Engineer: Which surface of the target does the binder cover, and what is that surface like?

Analyst: The target is the probable GTP-binding protein EngB from a Parcubacteria bacterium. The covered surface is built from helices and the loops beside them. It is rich in acidic side chains, with a few small or greasy residues among them and a lysine at one edge. The binder is a small helical protein that lays two helices, helix 1 and helix 2, across it. Everything said here about structure and binding comes out of calculation; none of it has been measured in a laboratory.

Engineer: These are the two chains at the outset.
Target sequence: MNVTYVKSLTKIEDIPVSHKPQVAFVGRSNVGKSTLINHLAHQKNLARVSSEPGRTQTINLFDVDKKLVLVDLPGYGYAKTSKEKREAFSEMLNDYLALSKQLKLVFLIIDARIGPTDLDRNMLDDLAHSDLEIVMILNKVDKLNQSELAKLKSTLACEYPGMELIPHSSVTNKGRNEILQAMKKIE
Starting binder sequence: ELEREREALRRIARFARRHRAYFRRRRLSDDEIVEILRRRFRRYFPPEELERALRVYRRFLSR

The two are predicted to dock like this:
């Protein structure tokens, strides 16, 4: 798999015109999204890791095998985020969901140790009103034993029937192939 | 009702102004713009009220 950086944007409307399908990655700040993207690509430093509150967040675009565009959306809902910033993110996301014909798949990343937060649930509500395929990535599952992971999956299956769940760890390589297969389906 | 229809029209107009450059850059037809607006706001308004607001807004797109 060949993944190359294309550009960074501040507005979703600036995403270049293309016939290539798009896959988006979204999650709370510090959920491990950049590390996951780097792990998928087997490339270090492809996606930057940032934890500075208050910095301008960017939308980062990557080309995958000249077949699809990976859209790395800004993280949401850090504890120091103002009400205005949370509302602006939701507005940006809902605008993107409505504007893009090429967006085919969204991965929502949650921290498996914590499970879905209220902000994650709000994000799921926004996504569920779209016609898009949505896959939940349970990140950092290497921090859970089998019983804890089974309980999390059971809880999520009850709360979100039919939702595809992919347990993932960059440490153990769990879930990488499943994520890549989901991406290949939209090609 | 008329209050919800007017609110829908206000939100539609604000969205369209925010993304005017996008619509022009992509050379979207009026039908395509209306479908985007429908997708954006269908969760916030009853279908009949949204469709009435879209019909009103569409007349502005034509003139």

Engineer: What holds the starting binder in place?

Analyst: Mostly arginines facing acids. In the model, the binder's Arg18, Arg40, Arg42 and Arg43 form salt bridges with acidic residues of the target: Glu91, Asp95, Asp126 and Asp131. Arg25, Arg26, Arg39 and Arg42 also hydrogen-bond to the target's backbone. The binder's Phe15, His19, Tyr22 and Ile36 rest against the target's Leu99, and Glu32 pairs with the target's Lys101.

Engineer: The first mutant carries R39Y, in helix 2. Characterise the effect of that mutation on binding to the target.

Analyst: Binding is predicted to suffer, so the starting design remains the best design so far. Arg39 hydrogen-bonds to the backbone of the target's Ala98 and lies against that residue. The model doesn't place Tyr39 reliably enough to read its contacts. A likely reason for the drop is that tyrosine, bulky and uncharged, doesn't replace what the long arginine does beside Ala98.

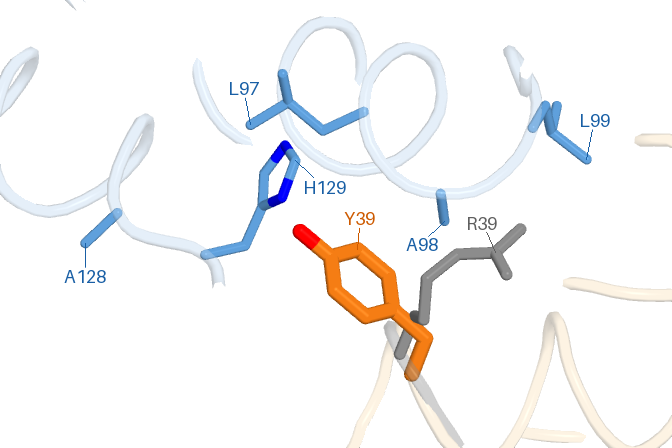
Close-up of R39Y, with the old side chain in gray, the new one in orange and the target's Leu97, Ala98, Leu99, Ala128 and His129 in blue. Here and below, any dashes link polar atoms that lie close in one sampled model; the discussion ignores those that don't recur across predictions.

Engineer: Now R40H, the neighbouring position in helix 2. True or false: this mutation would boost the binder's affinity for the target.

Analyst: False; predicted affinity goes down, and the starting design stays in front. Arg40 makes a salt bridge with the target's Asp95 and packs against Asn94 and Ala98. The position of His40 is too uncertain for its contacts to be listed. Histidine is shorter than arginine and often uncharged at neutral pH, so it is probably a weaker partner for Asp95.

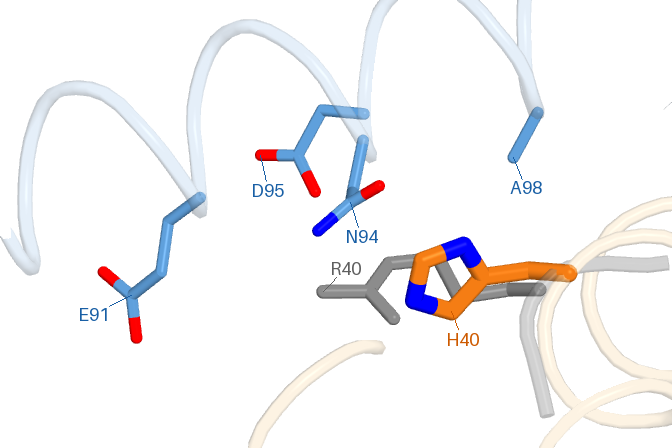
Close-up of R40H, showing the target's Glu91, Asn94, Asp95 and Ala98.

Engineer: Back to position 39, this time with R39Q. Is binding to the target tightened or loosened?

Analyst: Loosened, according to the prediction, and the best design so far is unchanged. The contacts at stake are again the hydrogen bond to the backbone of the target's Ala98 and the packing on that residue. Gln39, like Tyr39, has no reliable placement. Glutamine can still hydrogen-bond, but it is shorter than arginine and has no charge, which may be why it falls short.

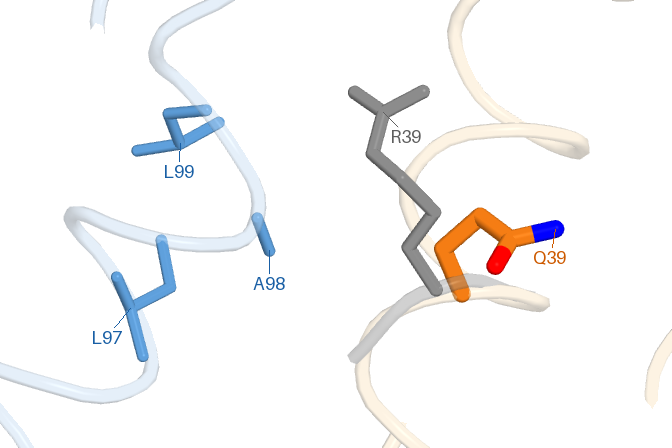
Close-up of R39Q, showing the target's Leu97, Ala98 and Leu99.

Engineer: R26S moves to the far end of helix 1. Characterise its effect on binding.

Analyst: Binding is predicted to be about unaltered, so the mutation isn't carried forward. That is a little surprising, because Arg26 hydrogen-bonds to the backbone of the target's Ile15 and packs on Val17, while the small Ser26 only grazes Val17. Elsewhere, the binder's Phe23 gains packing on the target's Leu99, and Arg43 loses its packing on Asp126. The new Phe23 contact may offset part of the loss, but the contacts don't settle it.

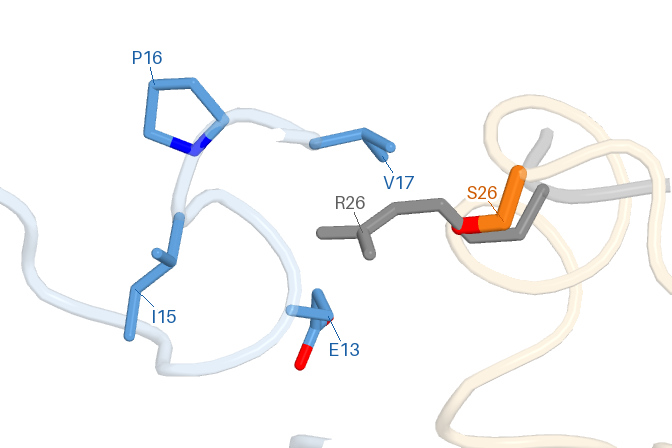
Close-up of R26S, showing the target's Glu13, Ile15, Pro16 and Val17.

Engineer: L28D is in the loop between the two helices. True or false: it would boost affinity for the target.

Analyst: True; predicted affinity goes up, and this mutant becomes the best design so far. Leu28 has no steady contact with the target, whereas Asp28 forms a salt bridge with the target's Lys101. That new pairing of opposite charges is the likeliest source of the gain.

The neighbours shift too. Phe23 now packs on the target's Leu99, and Arg26 hydrogen-bonds to the backbone of Leu99, though it also comes near Lys101, which has the same charge. Tyr22 gives up its hydrogen bond to the Leu99 backbone, and Arg39 its packing on Ala98.

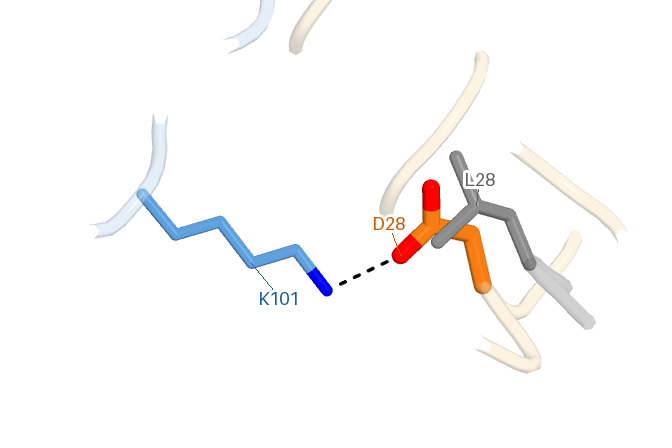
Close-up of L28D, showing the target's Lys101.

Engineer: With Asp28 in place, take R43K in helix 2. Is binding tightened or loosened?

Analyst: Seemingly neither; the prediction is about level, and the best design so far keeps its arginine. Arg43 makes a salt bridge with the target's Asp126 and packs on His129. Lys43 does both and adds a hydrogen bond to the target's Asn94. Since lysine keeps the positive charge, it makes sense that it can stand in for arginine here.

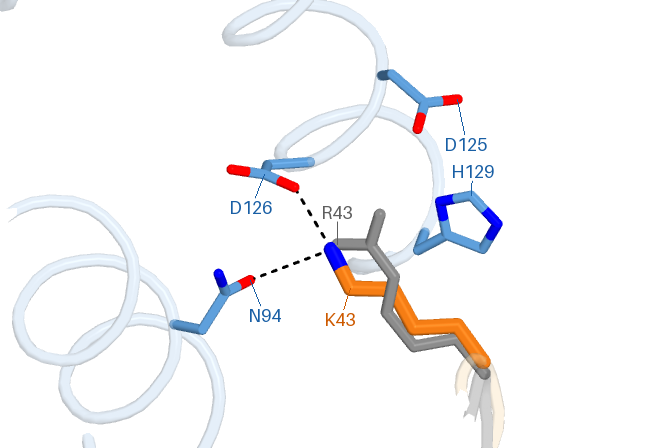
Close-up of R43K, showing the target's Asn94, Asp125, Asp126 and His129.

Engineer: D28F puts a large aromatic ring at the loop position. Characterise the effect on binding.

Analyst: Binding is predicted to suffer badly, and Asp28 stays. Asp28 has a salt bridge with the target's Lys101. Phenylalanine has no charge with which to replace it, and the model can't say with any confidence where Phe28 sits. Losing the charge pair probably accounts for some of the fall. How much the bulk of the ring adds is unclear.

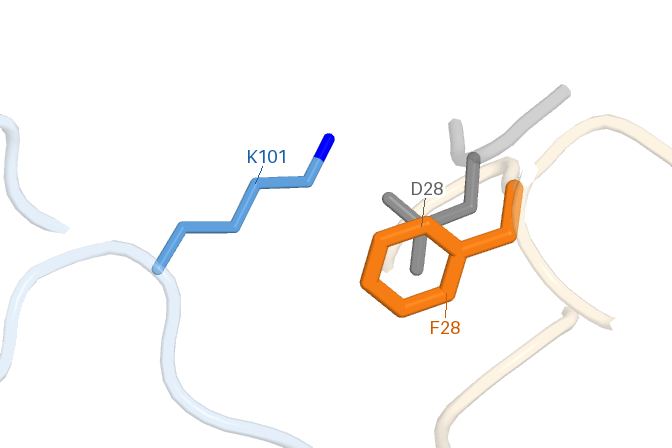
Close-up of D28F, showing the target's Lys101.

Engineer: E32S is near the start of helix 2. True or false: it would boost the binder's affinity.

Analyst: False; predicted affinity goes down, and Glu32 is kept. Glu32 forms a salt bridge with the target's Lys101, the same lysine that Asp28 reaches. Ser32 still contacts Lys101, but through a hydrogen bond between an uncharged side chain and a charged one. That is probably a weaker hold than two opposite charges.

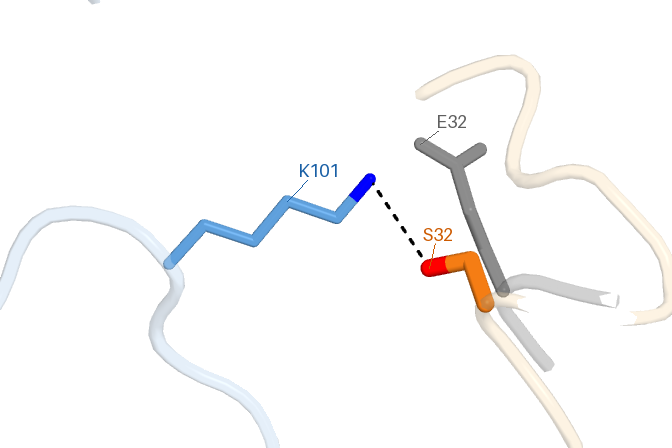
Close-up of E32S, showing the target's Lys101.

Engineer: Position 26 again, now with R26Q in the design that carries Asp28. Tightened or loosened?

Analyst: Loosened, by the prediction, so Arg26 stays in the best design so far. Arg26 packs on the target's Val17 and Lys101 and hydrogen-bonds to the backbone of Leu99, at the cost of sitting near the like charge of Lys101. Gln26 escapes that clash of charges but keeps only the packing on Val17. The lost hydrogen bond and packing seem to matter more than the relief. R26S came out level, but in the starting design, where Arg26 has different contacts, so the two results can't be compared directly.

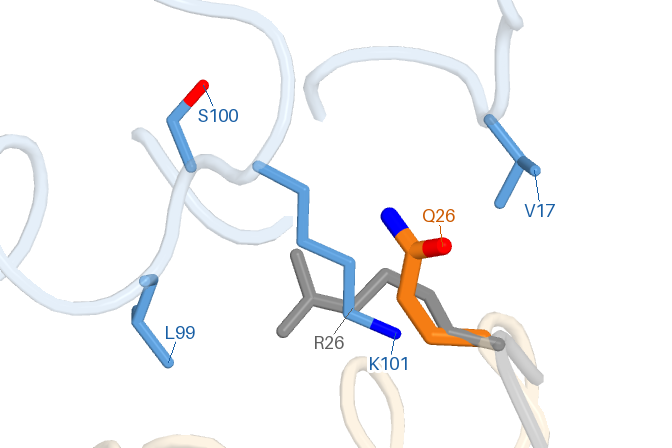
Close-up of R26Q, showing the target's Val17, Leu99, Ser100 and Lys101.

Engineer: R43L swaps the charged side chain at position 43 for a greasy one. Characterise its effect.

Analyst: Binding is predicted to suffer, and Arg43 is retained. Leu43 still packs on the target's His129 but can't form the salt bridge with Asp126. Beyond the mutated position, the binder's His19 also loses its packing on the target's Asp95. Set beside the level result for R43K, this suggests that positive charge is what counts at position 43.

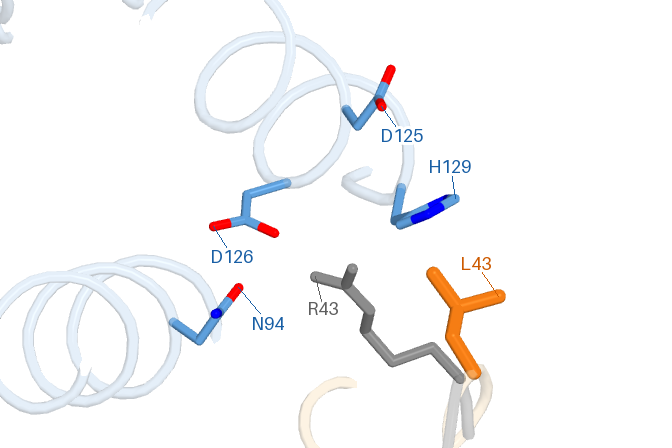
Close-up of R43L, showing the target's Asn94, Asp125, Asp126 and His129.

Engineer: I36T, in the middle of helix 2. True or false: it would boost affinity for the target.

Analyst: False; predicted affinity stays about level, and Ile36 is kept. Ile36 packs on the target's Ala98 and Leu99, and so does Thr36. Threonine is close to isoleucine in shape, though smaller and more polar, which may be why the exchange costs so little.

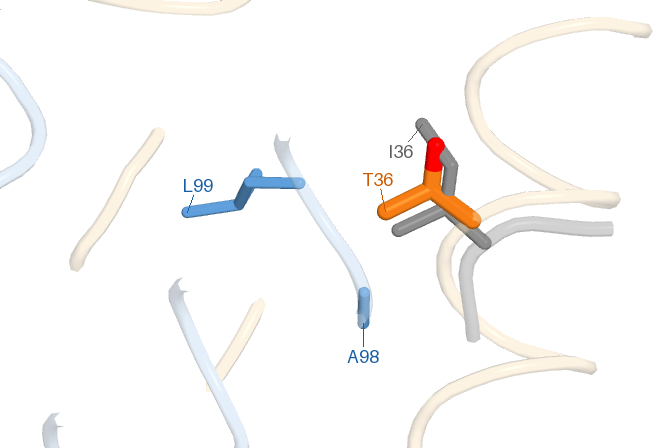
Close-up of I36T, showing the target's Ala98 and Leu99.

Engineer: R40Y gives position 40 an aromatic side chain. Is binding tightened or loosened?

Analyst: Loosened, as predicted, so Arg40 remains. Tyr40 keeps the packing on the target's Asn94 and Ala98 but loses the salt bridge with Asp95. The binder's Arg43 picks up a hydrogen bond to Asn94, while Phe15 loses its packing on Asp95. As with R40H, the missing positive charge is the plausible culprit.

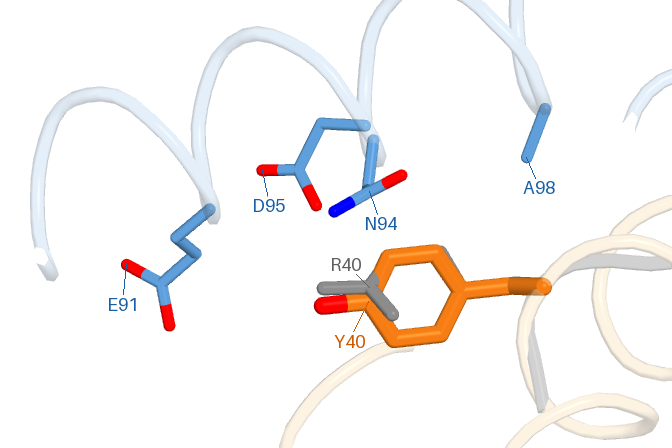
Close-up of R40Y, showing the target's Glu91, Asn94, Asp95 and Ala98.

Engineer: H19Y is in the middle of helix 1. Characterise its effect on binding to the target.

Analyst: Binding is predicted to improve by a large margin, and this mutant, with Asp28 still in it, becomes the best design so far. His19 hydrogen-bonds to the target's Asp95 and packs on Asp95 and Leu99. Tyr19 does all of that and also packs on Ile12 and Glu13. The larger aromatic side chain covers more of the target, which probably drives much of the gain.

Other contacts rearrange: Arg40 adds a salt bridge with the target's Glu91, Arg18 loses its own with Glu91, and Tyr22 no longer packs on Leu99.

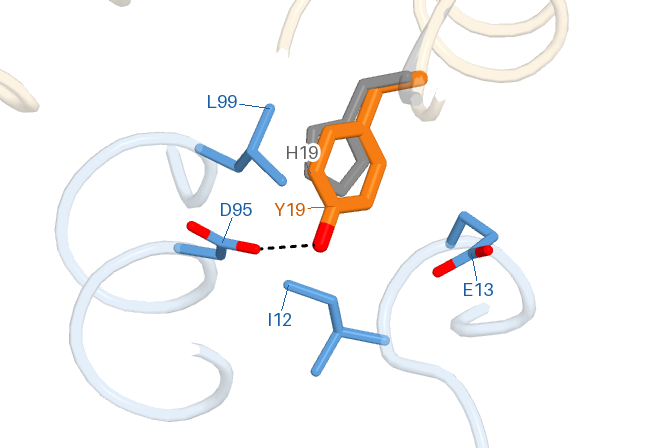
Close-up of H19Y, showing the target's Ile12, Glu13, Asp95 and Leu99.

Engineer: E3R reverses a charge near the beginning of helix 1. True or false: it would boost the binder's affinity.

Analyst: False; predicted affinity goes down, and Glu3 stays. Neither Glu3 nor Arg3 has a steady contact with the target, so the contacts don't explain the drop.

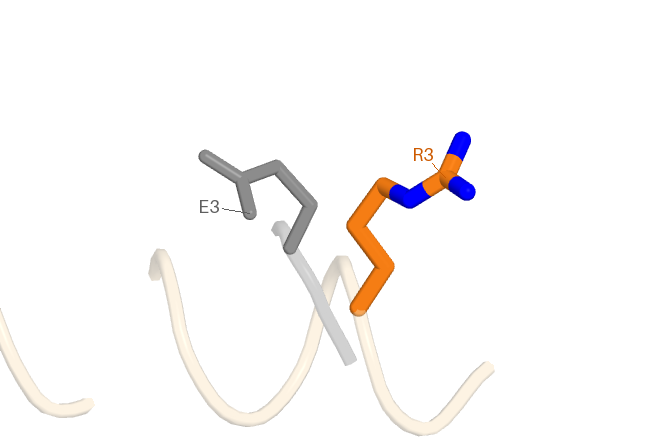
Close-up of E3R, where no target residue is close enough to be drawn.

Engineer: A16G is in helix 1, right beside Phe15. Tightened or loosened?

Analyst: Seemingly neither; predicted binding holds about level, and Ala16 is kept. Neither residue touches the target steadily. Glycine generally makes a helix more flexible, but no cost to binding shows up here.

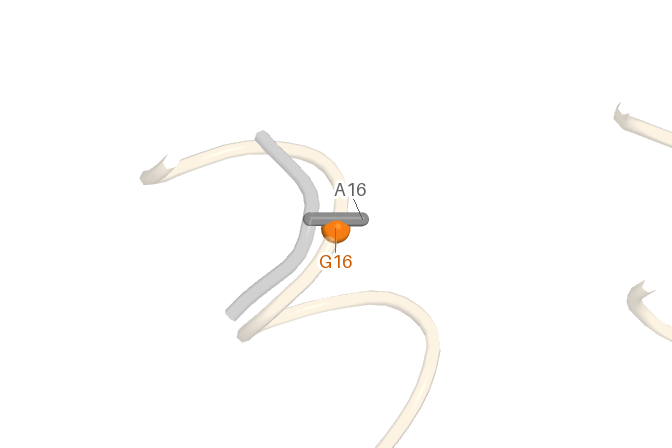
Close-up of A16G, where no target residue is close enough to be drawn.

Engineer: P46S is in the loop after helix 2. Characterise its effect.

Analyst: Binding is predicted to be about unaltered, and Pro46 stays in the best design so far. Neither the proline nor the serine makes steady contact with the target, which fits a result that hardly moves.

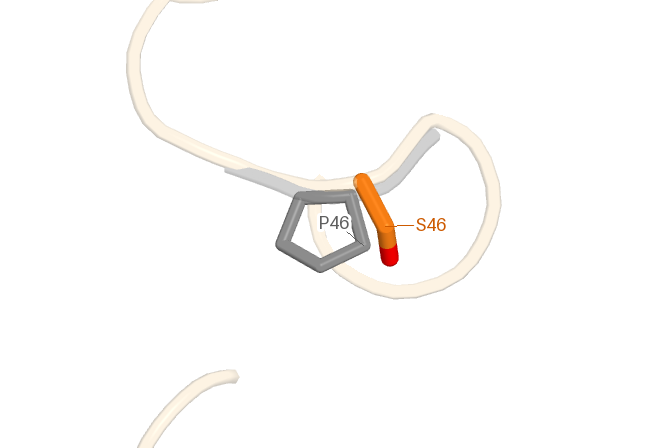
Close-up of P46S, where no target residue is close enough to be drawn.

Engineer: F15Y adds a single hydroxyl group to an aromatic ring in helix 1. True or false: it would boost affinity for the target.

Analyst: False; predicted affinity goes down, and by a lot, so Phe15 stays. Both side chains pack on the target's Asp95 and Leu99, so the listed contacts don't account for the size of the fall. The extra polar group may be poorly accommodated there, but that is only a guess.

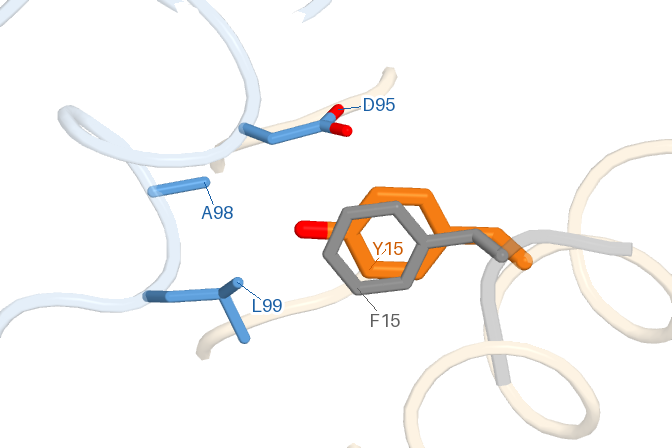
Close-up of F15Y, showing the target's Asp95, Ala98 and Leu99.

Engineer: Which design stands as the overall best, then?

Analyst: The one that carries L28D and H19Y together. It is predicted to bind far better than the starting design, and its interface is modelled with confidence.
Final binder sequence: ELEREREALRRIARFARRYRAYFRRRRDSDDEIVEILRRRFRRYFPPEELERALRVYRRFLSR

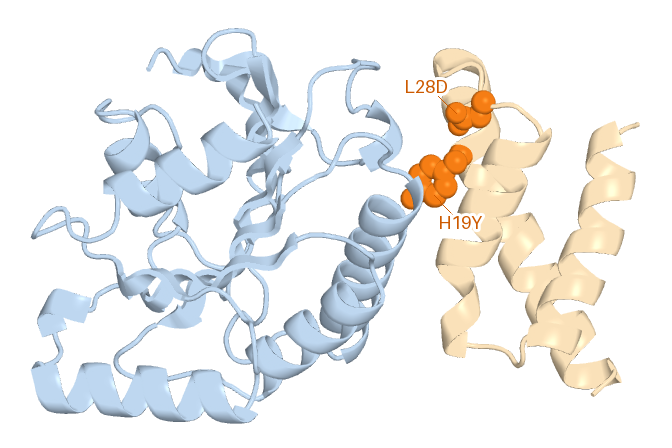
The whole final complex, with the target in pale blue, the binder in pale orange and the side chains that differ from the start as orange spheres.

Engineer: What does this target want from a binder?

Analyst: Above all, the predictions favor positive charge facing its acids. Position 40 wants arginine, near the target's Glu91 and Asp95; histidine and tyrosine both do worse. Position 43 accepts arginine or lysine near Asp126, but not leucine. Position 39 also favors arginine, this time for its hydrogen bond to the backbone of Ala98, and neither tyrosine nor glutamine replaces it.

Around the target's Lys101 the preference flips to acids: aspartate at 28 and glutamate at 32. A large greasy side chain at 28 is the thing to avoid.

Aromatic residues suit the middle of helix 1, but the exact one matters. Position 19 favors tyrosine over histidine, where it reaches Ile12, Glu13, Asp95 and Leu99. Position 15 favors phenylalanine over tyrosine, for reasons the contacts leave open.

Other positions are more forgiving or less certain. Isoleucine and threonine serve about equally at 36. Arginine looks useful at 26 once Asp28 is present, though serine costs little in the starting design. Ala16 and Pro46 tolerate the changes tried, while Glu3 is better left alone even without a contact to explain why. Arg25 and Arg42 hydrogen-bond to the target's backbone in the final model, but no mutation tests them, so their importance is only inferred.